How can a small protein grip a surface where aromatic side chains, which favor being covered, lie beside charged loops that are at home in water? That is the problem posed by this site on the Hexamita inflata protein annotated as "Transcription activator effector binding". All structures and outcomes here are computed predictions, and none has been tested in the laboratory.

The target sequence, possibly one domain of the protein, is: MCSIYMQIENIESIHGYAMSAEASYSESPNLHYALCGKVTNLNLREALFVFQCLDTPVVLSNPKCKYMCLIGKYHPLDSIDGVQQHTIPGGKVLTLIHQGSHGSVEPTYAKLMEEVQKKQLKLRSAPFQIYLNDCTEVKEEDQLTKVCVPIE

The starting design, a 68-residue minibinder, is: GIKFELDGKIYDTREEVIDAAIKSARSRSSEALAPVIDAFEEKLKGVDDENLSDAAELIYRLFRIFGR

Co-folded model of the target and the binder:
Amino acid sequence: MCSIYMQIENIESIHGYAMSAEASYSESPNLHYALCGKVTNLNLREALFVFQCLDTPVVLSNPKCKYMCLIGKYHPLDSIDGVQQHTIPGGKVLTLIHQGSHGSVEPTYAKLMEEVQKKQLKLRSAPFQIYLNDCTEVKEEDQLTKVCVPIE
Amino acid sequence: GIKFELDGKIYDTREEVIDAAIKSARSRSSEALAPVIDAFEEKLKGVDDENLSDAAELIYRLFRIFGR
Repeated sequence: MCSIYMQIENIESIHGYAMSAEASYSESPNLHYALCGKVTNLNLREALFVFQCLDTPVVLSNPKCKYMCLIGKYHPLDSIDGVQQHTIPGGKVLTLIHQGSHGSVEPTYAKLMEEVQKKQLKLRSAPFQIYLNDCTEVKEEDQLTKVCVPIE
Repeated sequence: GIKFELDGKIYDTREEVIDAAIKSARSRSSEALAPVIDAFEEKLKGVDDENLSDAAELIYRLFRIFGR
């Protein structure tokens, strides 16, 4: 069952194929399509779909965000033209499940950052989100996205 | 013969599993995504039997997450 409350977890590193862009957040599915097009022939059975915003702070309403899309949970693979190998380092993360459209996720980042400030936690690396729609039939309001803030 | 799997269901032919993944993607997506989905259909046709179930599953999941 997916967690619906804020918690601290320890996660394994997430290794995989990635592509980066500087574009609106709403265009990020296009990067996932492009990435999957380059890796379709690979044996990526239980891949994770991940988005990581590289801007500080994360403001997904900006028309031009720097971000990376990752298909992960696998060890280093072949070199593919136009595709990076990337690792989101494992360790402690503060997490919260966002229920709703991907376009409405920014308040969930805000809740996590409020907790970071309240508890004086130290950020370890860029926040990221994992798409969890594997578990449920998806209408937009029923989409689940795990938002993760790496902490020390 | 060789069977193919998508979303826990077994298919008898390459064409059936490809059609299943692509029909799902189309049903979840606007007309604007038709060229993207068409390109994936062609890619799946070129995938070896050994890898087709995994490739179809990836495309199926991609559009469950990002289709609109």

The binder meets the target mainly through its second and third helices. Each variant is compared with the parent, the best design up to that point, and every edit is to the binder.

What happens when Lys43 in helix 2 and Phe66 in helix 3 both change to Thr?

The pair is predicted to weaken binding greatly. In the parent, Lys43 hydrogen-bonds to the backbone of target Gly37, while Phe66 nestles among target Pro29, His32, Tyr33, His102 and Tyr131. The variant cannot be placed reliably on the target. Threonine probably lacks both lysine's reach and the ring's breadth, but either edit could be responsible.

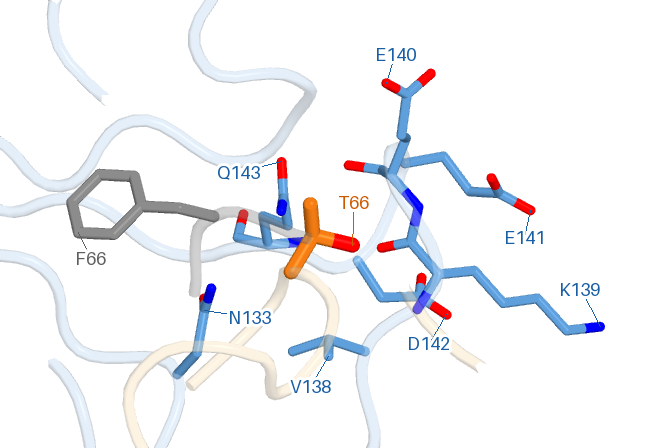
Phe66 to Thr is laid onto the parent's pose near target Asn133 and Val138 through Gln143, with the old side chain gray, the new one orange and target residues blue. Here and below, any dashes link polar atoms that lie close in one sampled model; the text counts only contacts that most of the models share.

How does Leu62 to Ala, in helix 3, fare?

It is predicted to strengthen binding, and this variant becomes the parent. Leucine touches target His32, Tyr33, Cys36 and Phe49, whereas alanine keeps only Phe49. However, binder Phe66 now reaches that same Phe49, and the backbone of binder Gly67 hydrogen-bonds to target Tyr33. The smaller side chain may let the end of the helix settle more comfortably.

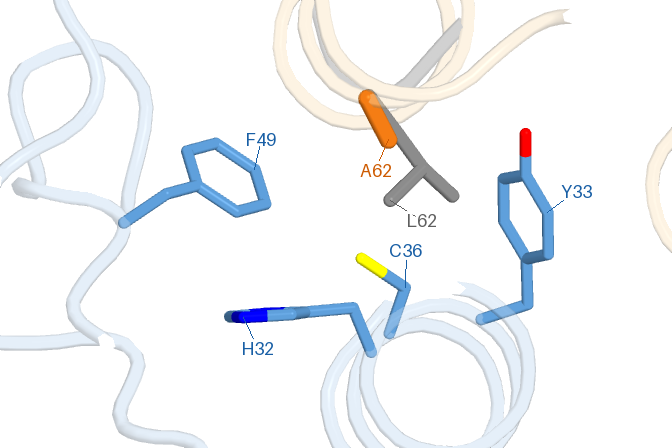
Leu62 to Ala is shown with target His32, Tyr33, Cys36 and Phe49.

What about Asp54 to Glu with Leu58 to Ile, both in helix 3?

Binding is predicted to weaken sharply, and no dependable bound arrangement emerges. The parent's Asp54 rests against target Asn43 and forms a salt bridge with Arg45, while its Leu58 covers target Cys36 and Phe49. The edits preserve charge and hydrophobicity, so shape is the likely trouble: glutamate is longer, and isoleucine branches closer to the backbone.

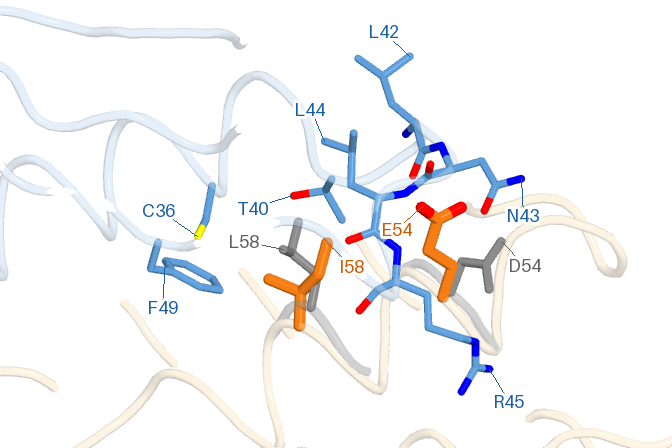
Leu58 to Ile and Asp54 to Glu are laid onto the parent's pose beside target Cys36, Asn43, Arg45 and Phe49.

What does Phe40 to Tyr do in helix 2?

This edit is predicted to weaken binding greatly. Both rings lie against target Tyr33, Cys36 and Gly37, and tyrosine even adds a hydrogen bond to the Tyr33 backbone. The contacts do not explain the loss, though taking the hydroxyl out of water may cost more than the new bond repays.

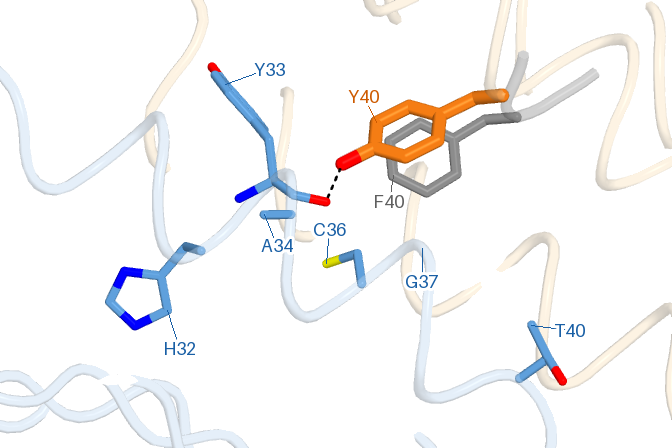
Phe40 to Tyr appears with target Tyr33, Cys36 and Gly37.

And Asp54 to Glu together with Leu58 to Ala?

A large weakening of binding is predicted, with the binder's position left uncertain. Alanine is probably too short to cover target Cys36 and Phe49 as leucine does, and glutamate may disturb the pairing with target Arg45. The two effects cannot be separated here.

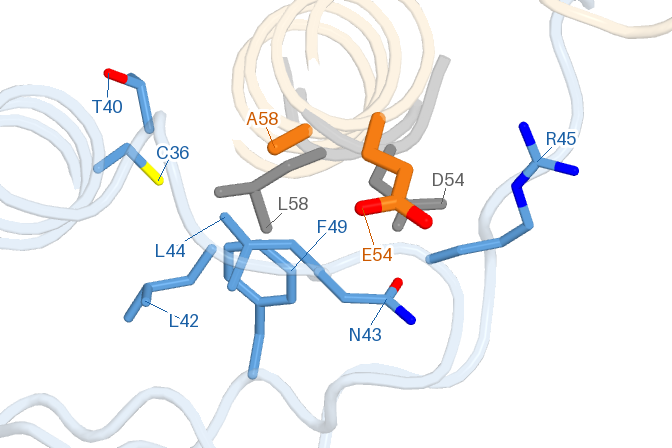
Leu58 to Ala and Asp54 to Glu are drawn with target Cys36, Asn43, Arg45 and Phe49.

What follows from Ala62 to Ser and Phe66 to Tyr in helix 3?

Together they are predicted to weaken binding severely. In the parent, both residues touch target Phe49, and Phe66 also sits among the rings of target His32, Tyr33 and Tyr131. Each edit adds a hydroxyl that this snug, largely aromatic patch may not accommodate, although there is no trustworthy model of the complex to confirm it.

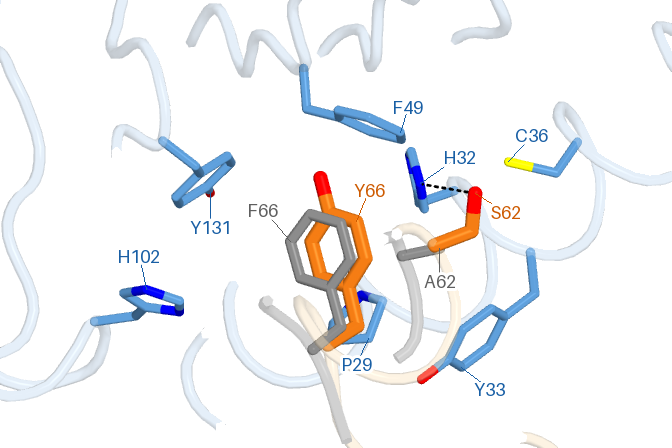
Phe66 to Tyr and Ala62 to Ser are shown among target Pro29, His32, Tyr33, Phe49 and Tyr131.

How does Leu33 to Ile, in helix 2, compare with the parent?

It is predicted to weaken binding. Either side chain leans on target Tyr33, so the contacts offer no clear reason. Isoleucine's lower preference for helices is one possibility.

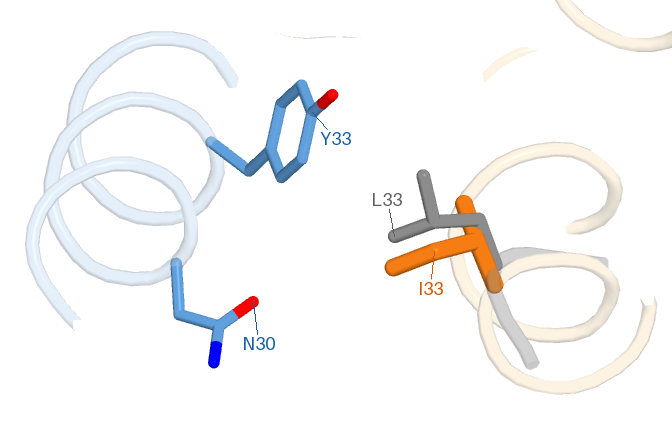
Leu33 to Ile appears beside target Asn30 and Tyr33.

What comes of Asn51 to Leu, in the loop before helix 3, with Glu57 to Met in that helix?

The combination is predicted to strengthen binding, and both edits are carried forward. Asn51 only grazes target Asn41, and leucine brushes Asn41 and Asn43. Met57 gives up glutamate's salt bridge to target Arg45 but still lies against that residue. Nonpolar contact with arginine's long side chain may serve well here, though the gain could come from either edit.

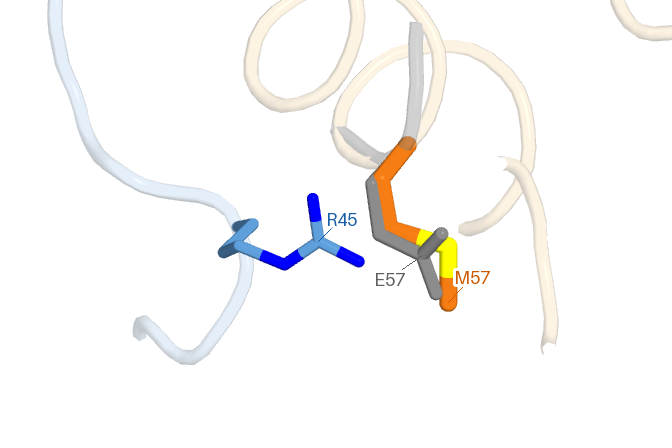
Glu57 to Met is shown with target Arg45.

What is the effect of Phe66 to Asn on its own?

Binding is predicted to weaken greatly, and the binder finds no convincing placement. Phe66 spans target Pro29, His32, Tyr33, Phe49, His102 and Tyr131, a pocket that a small polar amide is unlikely to fill. Because this edit stands alone, it points directly to the importance of that side chain.

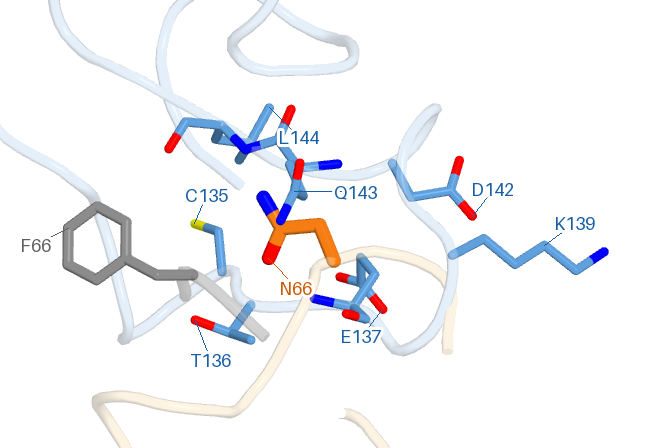
Phe66 to Asn is laid onto the parent's pose, with target Cys135, Thr136, Glu137 and Gln143 drawn.

How do Phe40 to Glu and Leu58 to Tyr fare together?

They are predicted to weaken binding by a wide margin, leaving no reliable bound structure. The parent's Phe40 and Leu58 both meet target Cys36, with Phe40 extending to target Tyr33 and Leu58 to target Leu44 and Phe49. A buried charge or a bulkier polar ring could each spoil this hydrophobic contact.

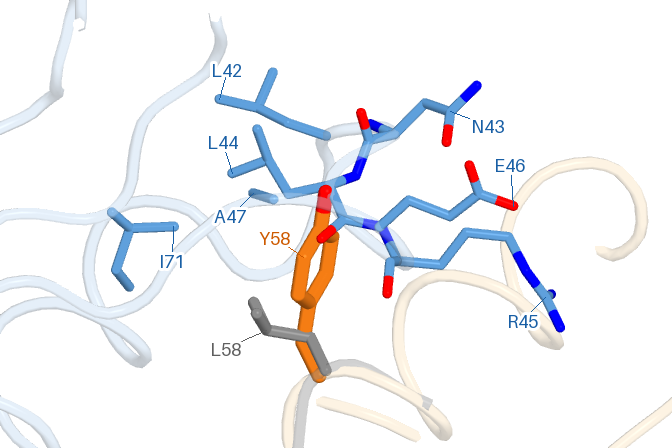
Leu58 to Tyr is laid onto the parent's pose near target Leu44, Arg45, Ala47 and Ile71.

What if the edits are Glu5 to Lys in the first strand and Arg68 to Glu at the binder's tail?

These charge reversals are predicted to weaken binding. Glu5 loses its salt bridge to target Arg45, and the bridge from Arg68 to target Glu140 gives way to neighboring negative charges. Binder Met57 also loses its contact with target Arg45, and binder Arg61 its hydrogen bond to that residue's backbone, although Leu58 gains target Ile71. Poorer charge matching is a plausible cause.

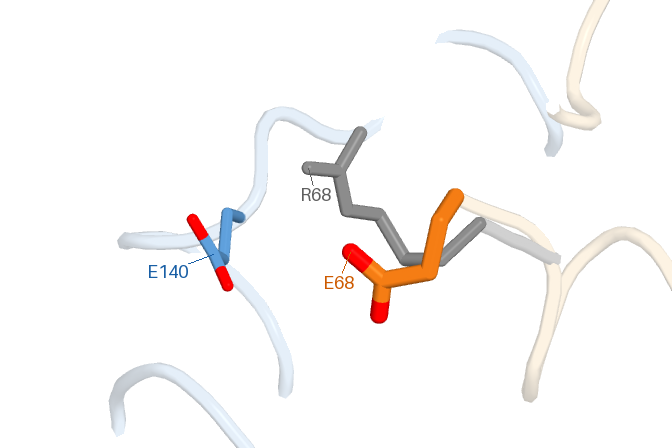
Arg68 to Glu is drawn beside target Glu140.

What about Lys43 to Arg and Leu44 to Phe, neighbors in helix 2?

Predicted binding weakens greatly. Lys43 bonds to the backbone of target Gly37, while binder Leu44 only skims target Thr40. The larger replacements may crowd the target helix or disturb the binder's own fold, but the variant's placement is too uncertain to tell.

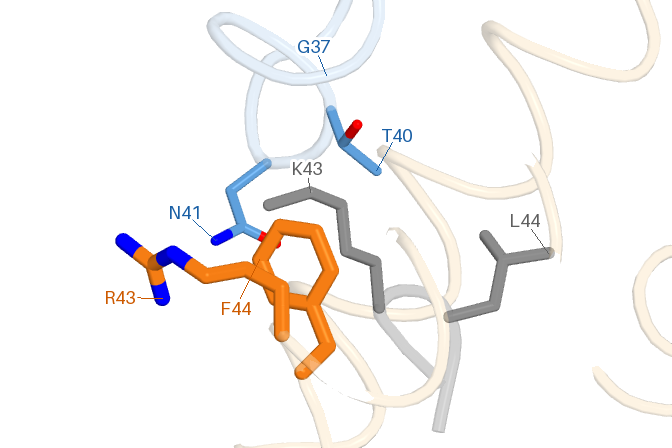
Lys43 to Arg and Leu44 to Phe are laid onto the parent's pose by target Gly37, Thr40 and Asn41.

Where does Arg28 to Leu in helix 1, paired with Asp54 to Glu, lead?

This variant is predicted to weaken binding. Leu28 loses arginine's faint contact with target Val138. Glu54 lies along target Asn43, Leu44 and Arg45 without aspartate's salt bridge, and binder Met57 leaves Arg45, while binder Ile65 gains target Asn133. Since a complex persists with Glu54, the Leu58 edits may have contributed to the larger losses seen with it earlier, though the parent differs.

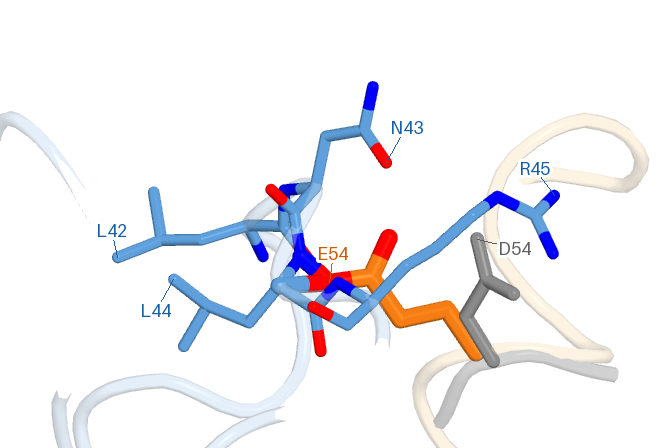
Asp54 to Glu is shown with target Leu42, Asn43, Leu44 and Arg45.

What do Ala21 to Val in helix 1 and Gly67 to Ala in the tail do?

They are predicted to strengthen binding, and both pass into the parent. Position 21 makes no lasting target contact either way, and position 67 keeps its backbone hydrogen bond to target Tyr33. Elsewhere, binder Arg28 gains a salt bridge to target Glu137, and binder Lys43 and Leu51 settle against target Thr40 and Asn41, respectively. In exchange, Glu5 loses its bridge to target Arg45, Phe40 its contact with target Gly37, and Phe66 its backbone bond to target Tyr33. A fuller core or a stiffer tail might shift how the binder sits, but neither edit is tested alone.

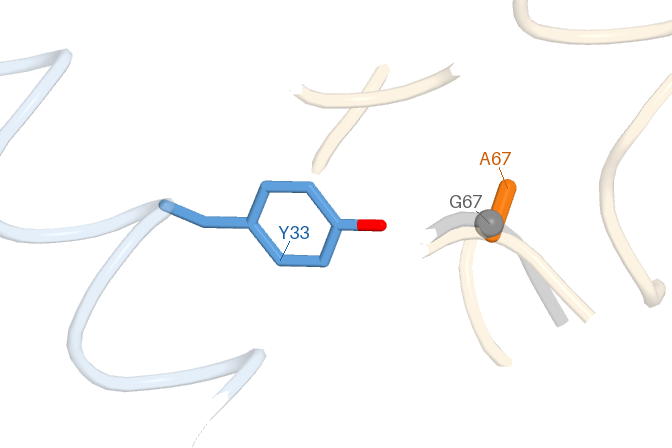
Gly67 to Ala appears next to target Tyr33.

How does Arg64 to His, in helix 3, turn out?

It is predicted to leave binding about the same, so the parent keeps arginine. Arg64 runs along target Asp134 through Glu137, hydrogen-bonding to the Thr136 backbone and forming a salt bridge with Glu137. Histidine merely touches Cys135 and Glu137, and binder Lys43 loses target Thr40. A salt bridge gained between binder Arg68 and target Glu140 may compensate.

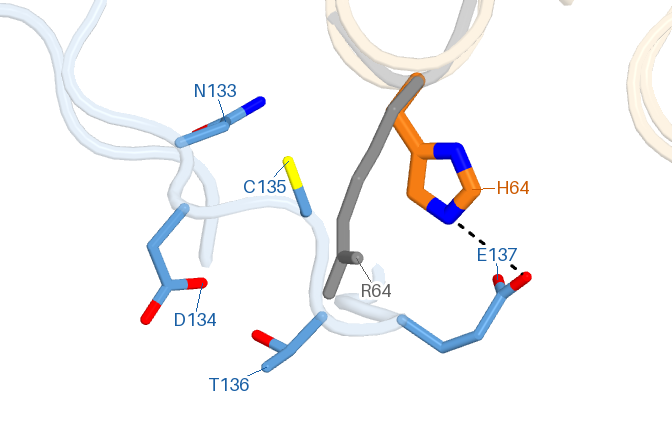
Arg64 to His is drawn with target Asn133 through Glu137.

What happens with Asp54 to Tyr and Leu58 to Met?

The pair is predicted to weaken binding. Tyr54 touches target Arg45 but cannot pair with its charge. Met58 keeps target Cys36 and Leu44 and gains Val39 and Thr40, but lets go of Phe49. Binder Arg28 also loses its bridge to target Glu137, Lys43 its contact with target Thr40, and Ser53 its backbone bond to target Arg45. The new contacts apparently do not make up for these losses.

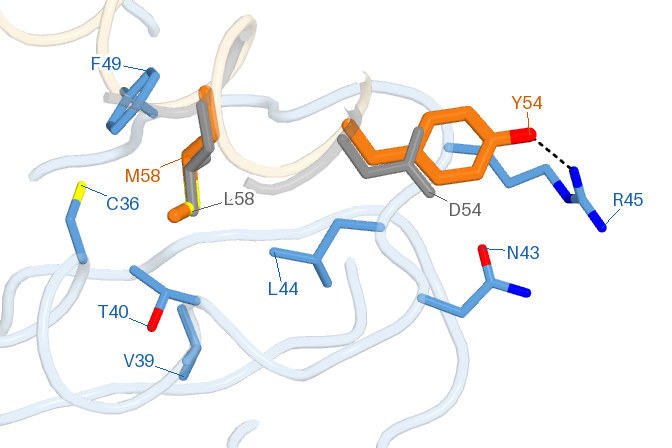
Leu58 to Met and Asp54 to Tyr are shown with target Cys36, Val39, Thr40, Arg45 and Phe49.

Which design ranks highest overall?

It carries Ala21 to Val, Asn51 to Leu, Glu57 to Met, Leu62 to Ala and Gly67 to Ala. Its interface is modelled with confidence, and the edits together are predicted to strengthen binding greatly over the start.

Its sequence is: GIKFELDGKIYDTREEVIDAVIKSARSRSSEALAPVIDAFEEKLKGVDDELLSDAAMLIYRAFRIFAR

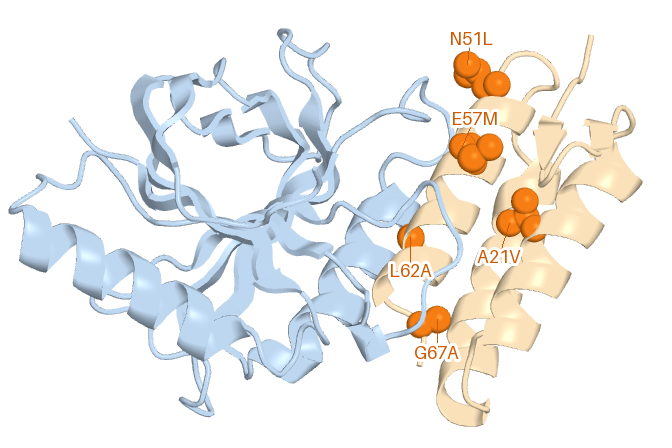
The whole final complex shows the target in pale blue and the binder in pale orange, with side chains that differ from the start as orange spheres.

What does this target want from a binder?

The predictions favor a closely fitted hydrophobic center: binder Phe40 against target Tyr33 and Cys36, binder Leu58 against target Cys36, Leu44 and Phe49, and binder Phe66 in the pocket around target His32, Tyr33 and Tyr131. Beside them, alanine suits binder position 62 better than leucine, and leucine suits position 33 better than isoleucine.

Around that center, they favor well-placed polar partners, with binder Lys43 reaching the target Gly37 backbone, Asp54 pairing with target Arg45, and Arg61 meeting target Asp134 and the Arg45 and Ala47 backbones. Binder position 64 accepts arginine or histidine. The binder's Leu51 with Met57, and Val21 with Ala67, are supported only as pairs.

The predictions argue against tyrosine at binder position 40 and asparagine at 66. Less directly, from paired edits, they also disfavor replacing Lys43, Asp54 or Leu58, adding hydroxyls at 62 and 66, and reversing the charges at 5 and 68.